Scientist: The target is a WYL domain-containing protein from Gammaproteobacteria: MSRTVSPYLMVYSHGSWYLAAVSEGVLKTFSLARIKFVSVQKEHFDYDPSVVAKIKEQDTIWFGQPIFNVTLEVSQDIAFYFERKALLPKQKIIEKRLDGSLVISSSAWSYNQIAPIVQYWIPNIRVISPSELDTYIRENLTSWIAQTSNEVESTAL

The starting minibinder, our first parent sequence, is: QAPKLFLDFDDDDESDFNFKDFMIFDPDQLKEFAKIYQKIKKDNDEEEVEEELMEILSERFPGKIFSEKELRIFMIIMKAMAKAEFSEEDSQ

Predicted structure:
Amino acid sequence: MSRTVSPYLMVYSHGSWYLAAVSEGVLKTFSLARIKFVSVQKEHFDYDPSVVAKIKEQDTIWFGQPIFNVTLEVSQDIAFYFERKALLPKQKIIEKRLDGSLVISSSAWSYNQIAPIVQYWIPNIRVISPSELDTYIRENLTSWIAQTSNEVESTAL
Amino acid sequence: QAPKLFLDFDDDDESDFNFKDFMIFDPDQLKEFAKIYQKIKKDNDEEEVEEELMEILSERFPGKIFSEKELRIFMIIMKAMAKAEFSEEDSQ
């Protein structure tokens, strides 16, 4: 299959890369993993403001948006994993405390970039800052607990 | 202006646009990318520019490992879009 398309964005979604491009007047996505060959054409196009506006209506984070600094505390029990290898974006170990715990900084550009990594290590990791990330993670856990508790309570009745 | 792309792929793998994840380049963001590329290009040859740009992308998207094929396709698209933006700026 082949198409000539007007490219607008590169998107990372659910572990895969996609090209968002207009094909035959419609904004579509194309999996990079399924592209066999790409060729740059001499034909050009002007970005359509209505397509750009549709893209900006998505609840997403854009490349080049301000990054935020994250400060985490990692318990002694898992400190080795973070000392052996950078597991977080732009990971720096700021401090090793007397009890063997670590204070770690990271720089991220979305909750989706860092929250899954933090959640993997709970309860041996916590967010010191920013409070918005801490709240985001707590809300996810609270929602999961509420769903599970309701199911257990219903089954017991 | 930006160049059109010819895509050849295994299946008809298209869907309506609907993302709640990261986006990397739209027309506004491409200007930021072009500034980075232009700074690197000033001091380096083409091959060094490509290597440094790959390093920057790896820092921005940690935890994603491109296959060799995906990375090559990604870079072709990125260079095409960035080059078009540079040409427009250089003309002024």

Where do they meet?

Colleague: The binder's first strand pairs with target strands around Val5 and Ser39, while its third helix covers a hydrophobic patch including the target's Met10, Leu32 and Val38. All structures and binding outcomes here are computed, not measured.

Scientist: What should I expect from mutating the binder's alanine 2 to leucine, phenylalanine 6 to tyrosine and aspartate 16 to proline?

Colleague: Probably unchanged binding, so the parent stays. Leu2 keeps alanine's contacts, and position 16 hardly participates. On the first strand, Tyr6 adds a hydrogen bond to target Ser2 without evident benefit.

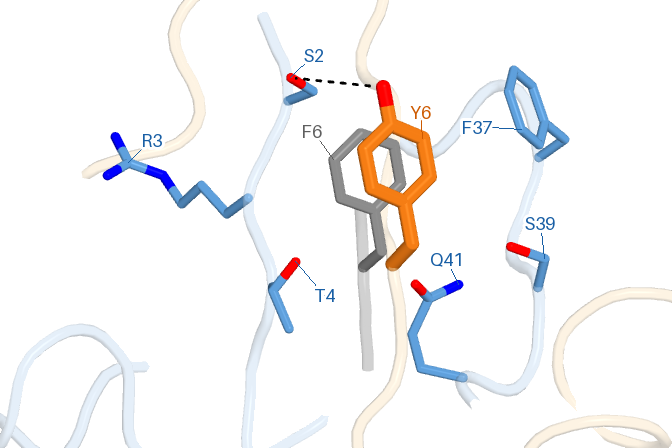
Phenylalanine 6 to tyrosine near target Ser2 and Phe37, with the old side chain gray, the new orange and the target blue. Only one of the repeated predictions is pictured each time, with dashes for its possible hydrogen bonds; the discussion ignores those that don't recur across predictions.

Scientist: Does a mutant with leucine 5 to asparagine, aspartate 21 to tyrosine and aspartate 28 to methionine at least match the parent?

Colleague: No, it is predicted to fall far short, with no reliable binding arrangement. The aspartates scarcely reach the target, whereas Leu5 rests against its Pro7, Val38 and Val40. A polar amide in that greasy spot is the likeliest culprit.

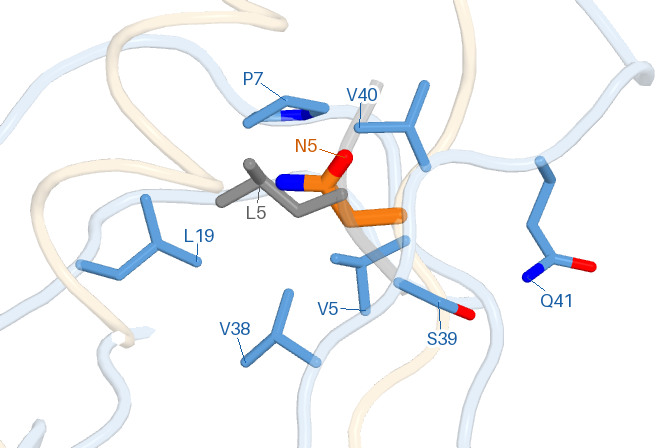
Leucine 5 to asparagine, with target Pro7, Val38 and Val40.

Scientist: What do proline 3 to leucine, glutamate 14 to glycine and glutamate 70 to aspartate do to the complex?

Colleague: They weaken it in the prediction. The binder shifts, and Leu3 takes the site Leu5 normally fills, suggesting the strand slips out of register. Gly14 also loses a salt bridge to target Arg3, and the shorter Asp70 only grazes target Ala33.

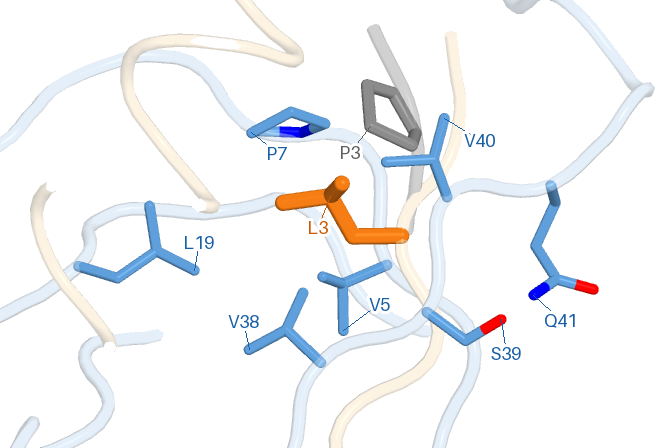
Proline 3 to leucine, with target Val5, Pro7 and Val40.

Scientist: Tighter or looser after glutamine 1 to glycine and phenylalanine 22 to arginine?

Colleague: Neither is predicted, so the parent stays. Gly1 gives up packing on target His44, while Arg22, in a loop that made little contact, hydrogen-bonds to target Ser13. These may offset each other, or both matter little.

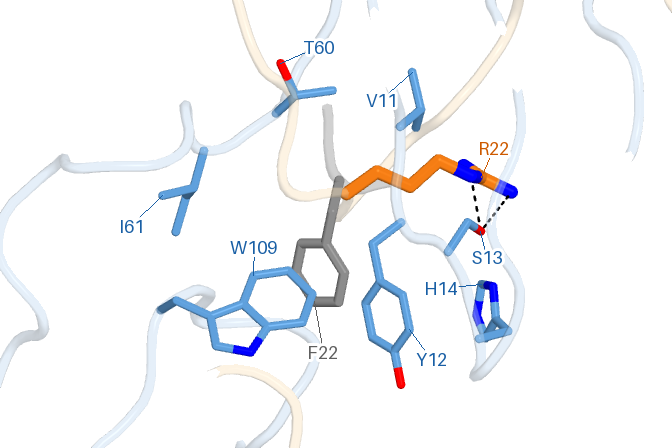
Phenylalanine 22 to arginine near target Val11 and Ser13.

Scientist: What is expected of phenylalanine 25 to isoleucine with isoleucine 73 to leucine?

Colleague: Probably similar binding, so neither is kept. On the third strand, Ile25 trades the target's Phe63 for its Met10 and Trp17. Helical Leu73 still covers target Ile35 and Val38. Both remain hydrophobic, which may suffice.

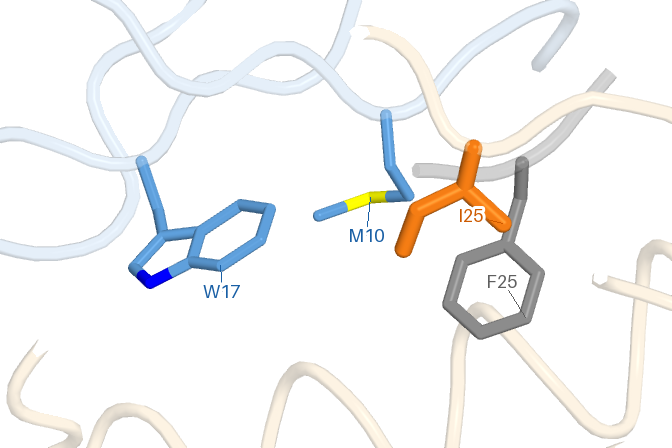
Phenylalanine 25 to isoleucine beside target Met10 and Trp17.

Scientist: Is the mutant with leucine 5 to asparagine, aspartate 13 to asparagine and methionine 23 to lysine as good as the parent?

Colleague: No, its predicted binding is weaker. The binder shifts, and Asn5 leaves the hydrophobic site to hydrogen-bond with the backbone of target Gln41 and Lys42, as might suit an amide. Asn13 and Lys23 make new contacts, but their effects cannot be separated.

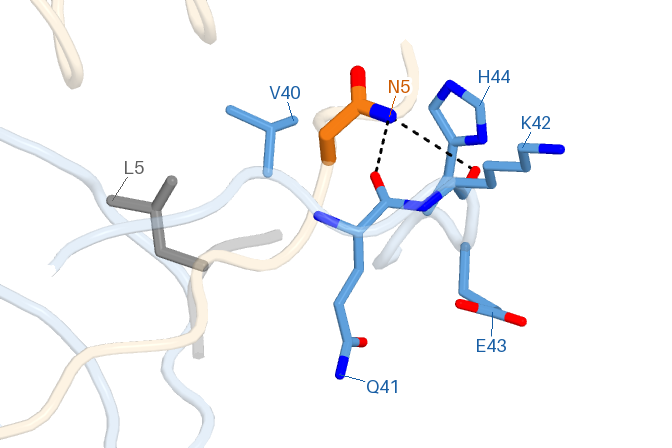
Leucine 5 to asparagine near target Gln41 and Lys42.

Scientist: How do aspartate 11 to glycine, aspartate 13 to asparagine and phenylalanine 17 to lysine affect the complex?

Colleague: They are predicted to strengthen it, making this the parent sequence. Both loop aspartates lose salt bridges to target Arg34, but Asn13 hydrogen-bonds to the backbone of target Ser31. Lys17 leaves the target's Ala20 and Leu27, and the binder's Phe19 moves in. A less acidic, more flexible loop may settle better, though no single mutation can take credit.

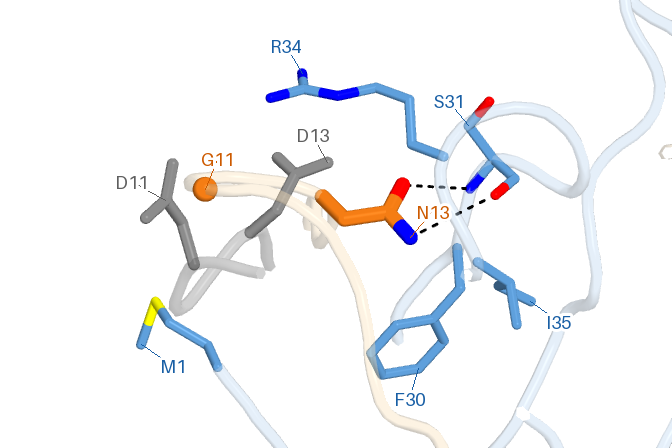
Aspartate 13 to asparagine and aspartate 11 to glycine near target Ser31 and Arg34.

Scientist: Tighter or looser with phenylalanine 6 to tyrosine, aspartate 8 to arginine and phenylalanine 22 to arginine?

Colleague: Neither, by prediction, and the parent stands. Arg8 exchanges a salt bridge with target Lys36 for packing on target Phe37. All three positions keep their backbone hydrogen bonds, which may matter more than these side chains.

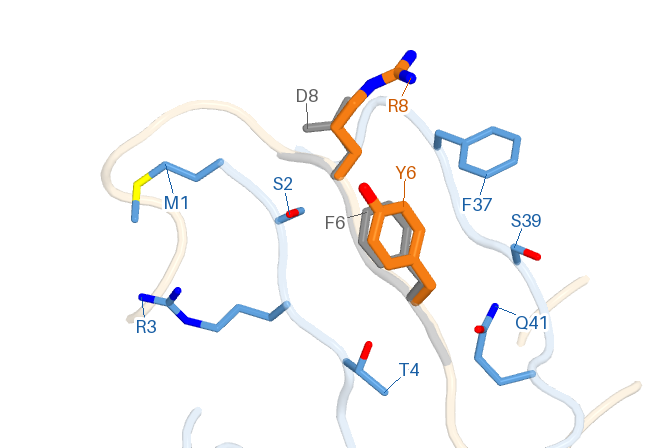
Phenylalanine 6 to tyrosine and aspartate 8 to arginine near target Phe37 and Ser39.

Scientist: What is the outlook for lysine 4 to tyrosine, aspartate 10 to phenylalanine and methionine 23 to leucine?

Colleague: Probably unchanged binding, so none carries forward. Salt bridges to target Glu43 and Lys36 disappear, but the rings add packing, perhaps compensating, and backbone pairing survives. Leu23 keeps methionine's hydrophobic contacts.

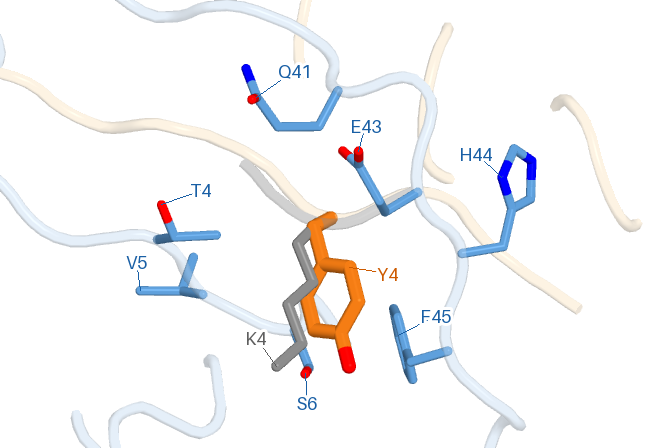
Lysine 4 to tyrosine near target Glu43, His44 and Phe45.

Scientist: Does the mutant with leucine 5 to tyrosine, lysine 64 to phenylalanine and glutamate 70 to alanine hold its own?

Colleague: Yes, it is predicted to match the parent, without replacing it. Tyr5 keeps leucine's contacts, so that site apparently accepts a ring. Phe64 lies against target Tyr12 and Trp17, as lysine does, while Ala70 largely withdraws from target Leu32 and Ala33.

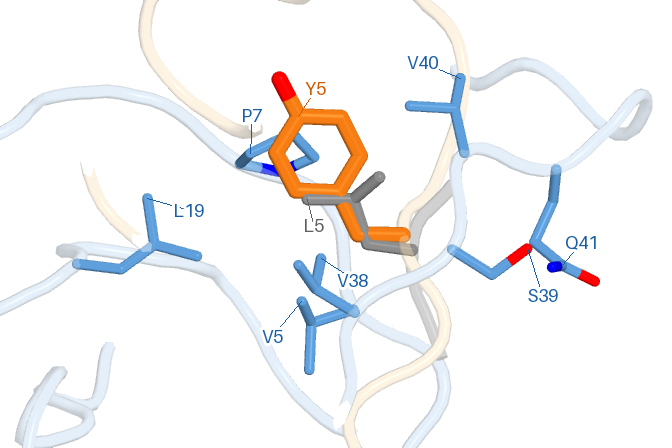
Leucine 5 to tyrosine beside target Pro7, Val38 and Val40.

Scientist: What do proline 3 to arginine, aspartate 8 to arginine and isoleucine 65 to asparagine do?

Colleague: They strengthen the modelled complex and become part of the parent sequence. Arg3 retains proline's packing on target Val40 and His44, Arg8 again trades its salt bridge for target Phe37, and Asn65 stays peripheral. Neighbouring Lys64 gains a backbone hydrogen bond to target Trp17, but others vanish, so the contacts offer no clear explanation.

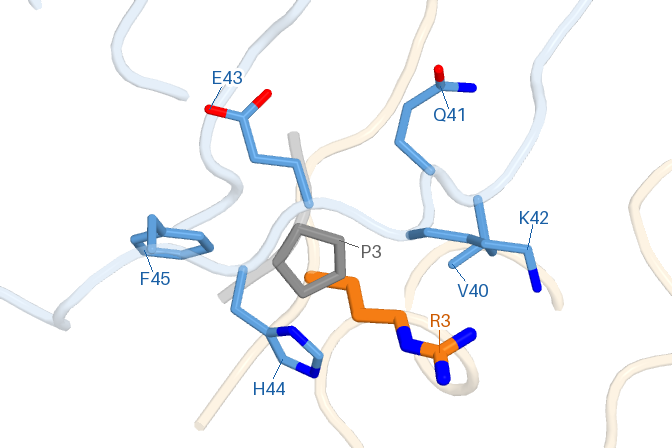
Proline 3 to arginine near target Val40 and His44.

Scientist: Tighter or looser after lysine 4 to proline and methionine 23 to lysine?

Colleague: Looser, as modelled. Proline lacks an amide hydrogen, and Pro4 loses both the backbone bond and the salt bridge to target Glu43. Since tyrosine is tolerated without that bridge, the backbone seems more important. Lys23 also loses target Phe63 and may share the blame.

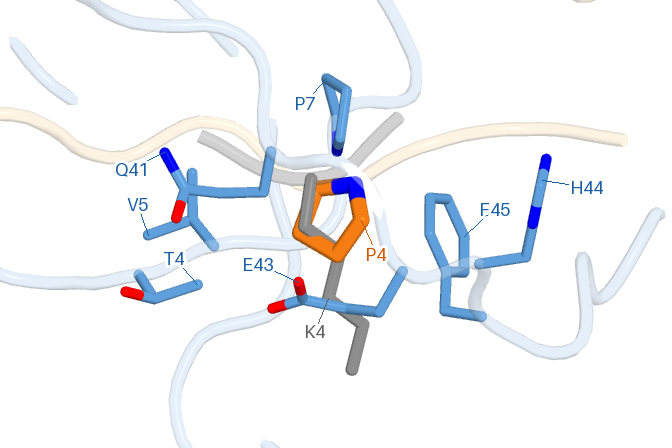
Lysine 4 to proline near target Gln41 and Glu43.

Scientist: What should follow from leucine 30 to tyrosine, lysine 64 to glutamate and isoleucine 76 to glutamine?

Colleague: Probably diminished binding. Tyr30, in the first helix, swaps packing on target Leu9 and Met10 for a hydrogen bond. Glu64 leaves target Tyr12 and Phe63, and Gln76 nearly releases target Val38. Each sacrifices nonpolar contact, a plausible shared cause.

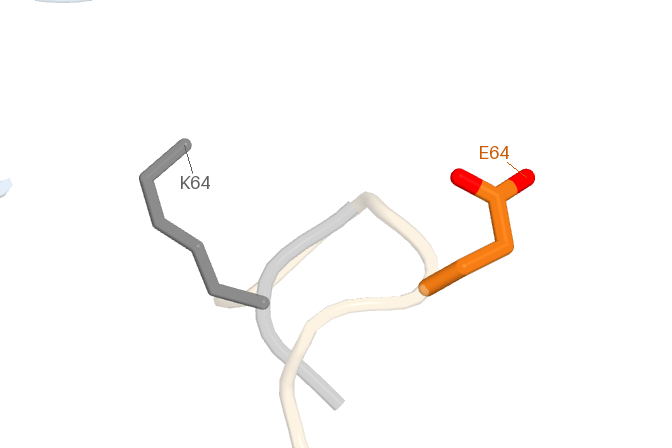
Lysine 64 to glutamate, with no target residue near enough to draw.

Scientist: Does the mutant with leucine 7 to isoleucine, glutamate 59 to aspartate and phenylalanine 61 to isoleucine keep up with the parent?

Colleague: No, it is expected to bind less well. Ile7 keeps its strand pairing but loses target Ile35, Asp59 loses a hydrogen bond to target Ser110, and Ile61 trades target Phe63 for Tyr12. Any could contribute.

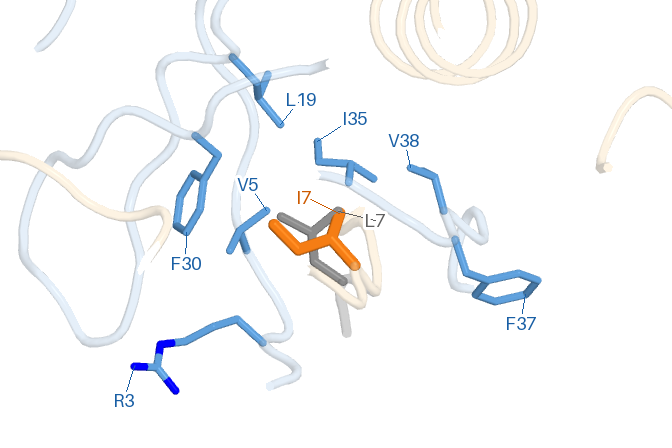
Leucine 7 to isoleucine among target Val5, Phe30 and Ile35.

Scientist: What do leucine 7 to valine and phenylalanine 9 to leucine do to binding?

Colleague: They are predicted to strengthen it, giving a new parent sequence. Both smaller side chains touch less: Val7 retains target Ile35 and Leu9 retains target Phe30, with backbone pairing intact. The binder's Asp10 regains its backbone bond to target Arg34, so less bulk may seat the strand better.

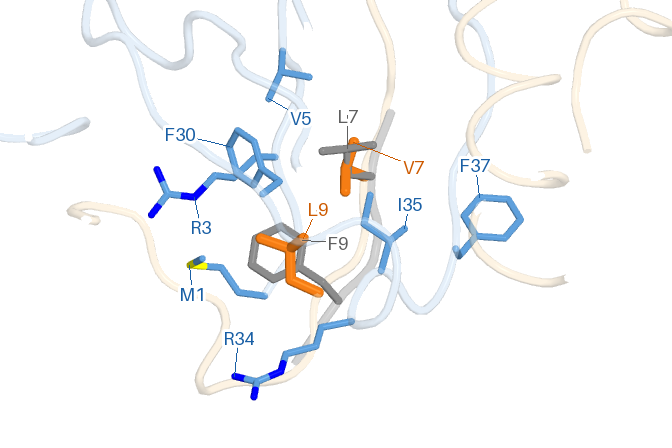
Leucine 7 to valine and phenylalanine 9 to leucine near target Phe30 and Ile35.

Scientist: Tighter or looser with phenylalanine 66 to tyrosine, isoleucine 77 to tryptophan and phenylalanine 86 to tryptophan?

Colleague: Looser, the prediction says. Tyr66 hydrogen-bonds to target Trp17 but loses Met10. Trp77 moves from target Leu19 to Leu9 and Met10, perhaps too bulky for isoleucine's place under the helix. Position 86 stays off the interface.

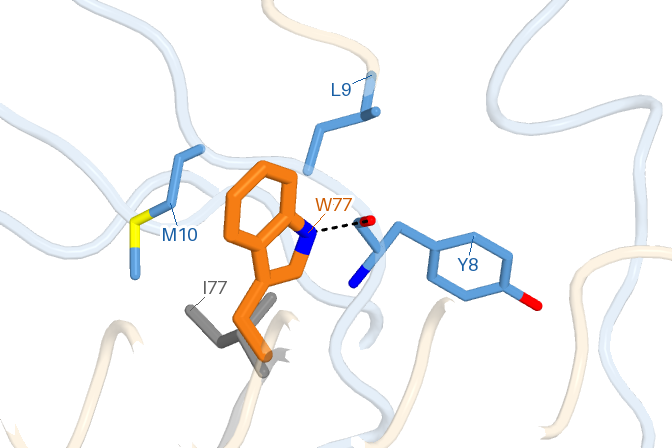
Isoleucine 77 to tryptophan near target Leu9 and Met10.

Scientist: Which design comes out best?

Colleague: The parent carrying Arg3, Val7, Arg8, Leu9, Gly11, Asn13, Lys17 and Asn65, predicted to bind far better than the start: QARKLFVRLDGDNESDKNFKDFMIFDPDQLKEFAKIYQKIKKDNDEEEVEEELMEILSERFPGKNFSEKELRIFMIIMKAMAKAEFSEEDSQ

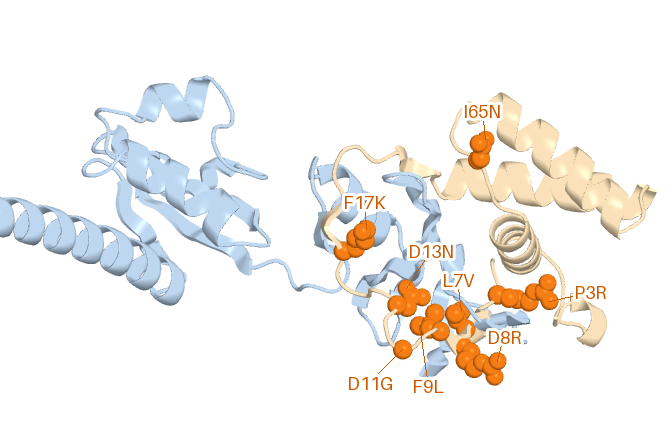
The final complex, target pale blue and binder pale orange, with changed side chains as orange spheres.

Scientist: So what does this target want?

Colleague: The predictions favor unbroken backbone pairing along binder positions 2 to 10, with leucine or tyrosine at 5 and modest hydrophobic residues at 7 and 9. They favor nonpolar contact from 25, 30, 66, 73, 76 and 77, and lysine or phenylalanine at 64 against the target's aromatics. Several salt bridges appear dispensable. Though the evidence comes from combined mutations, they argue against asparagine at 5, proline at 4, leucine at 3, lysine at 23, polar replacements at 30 and 76, glutamate at 64 and tryptophan at 77.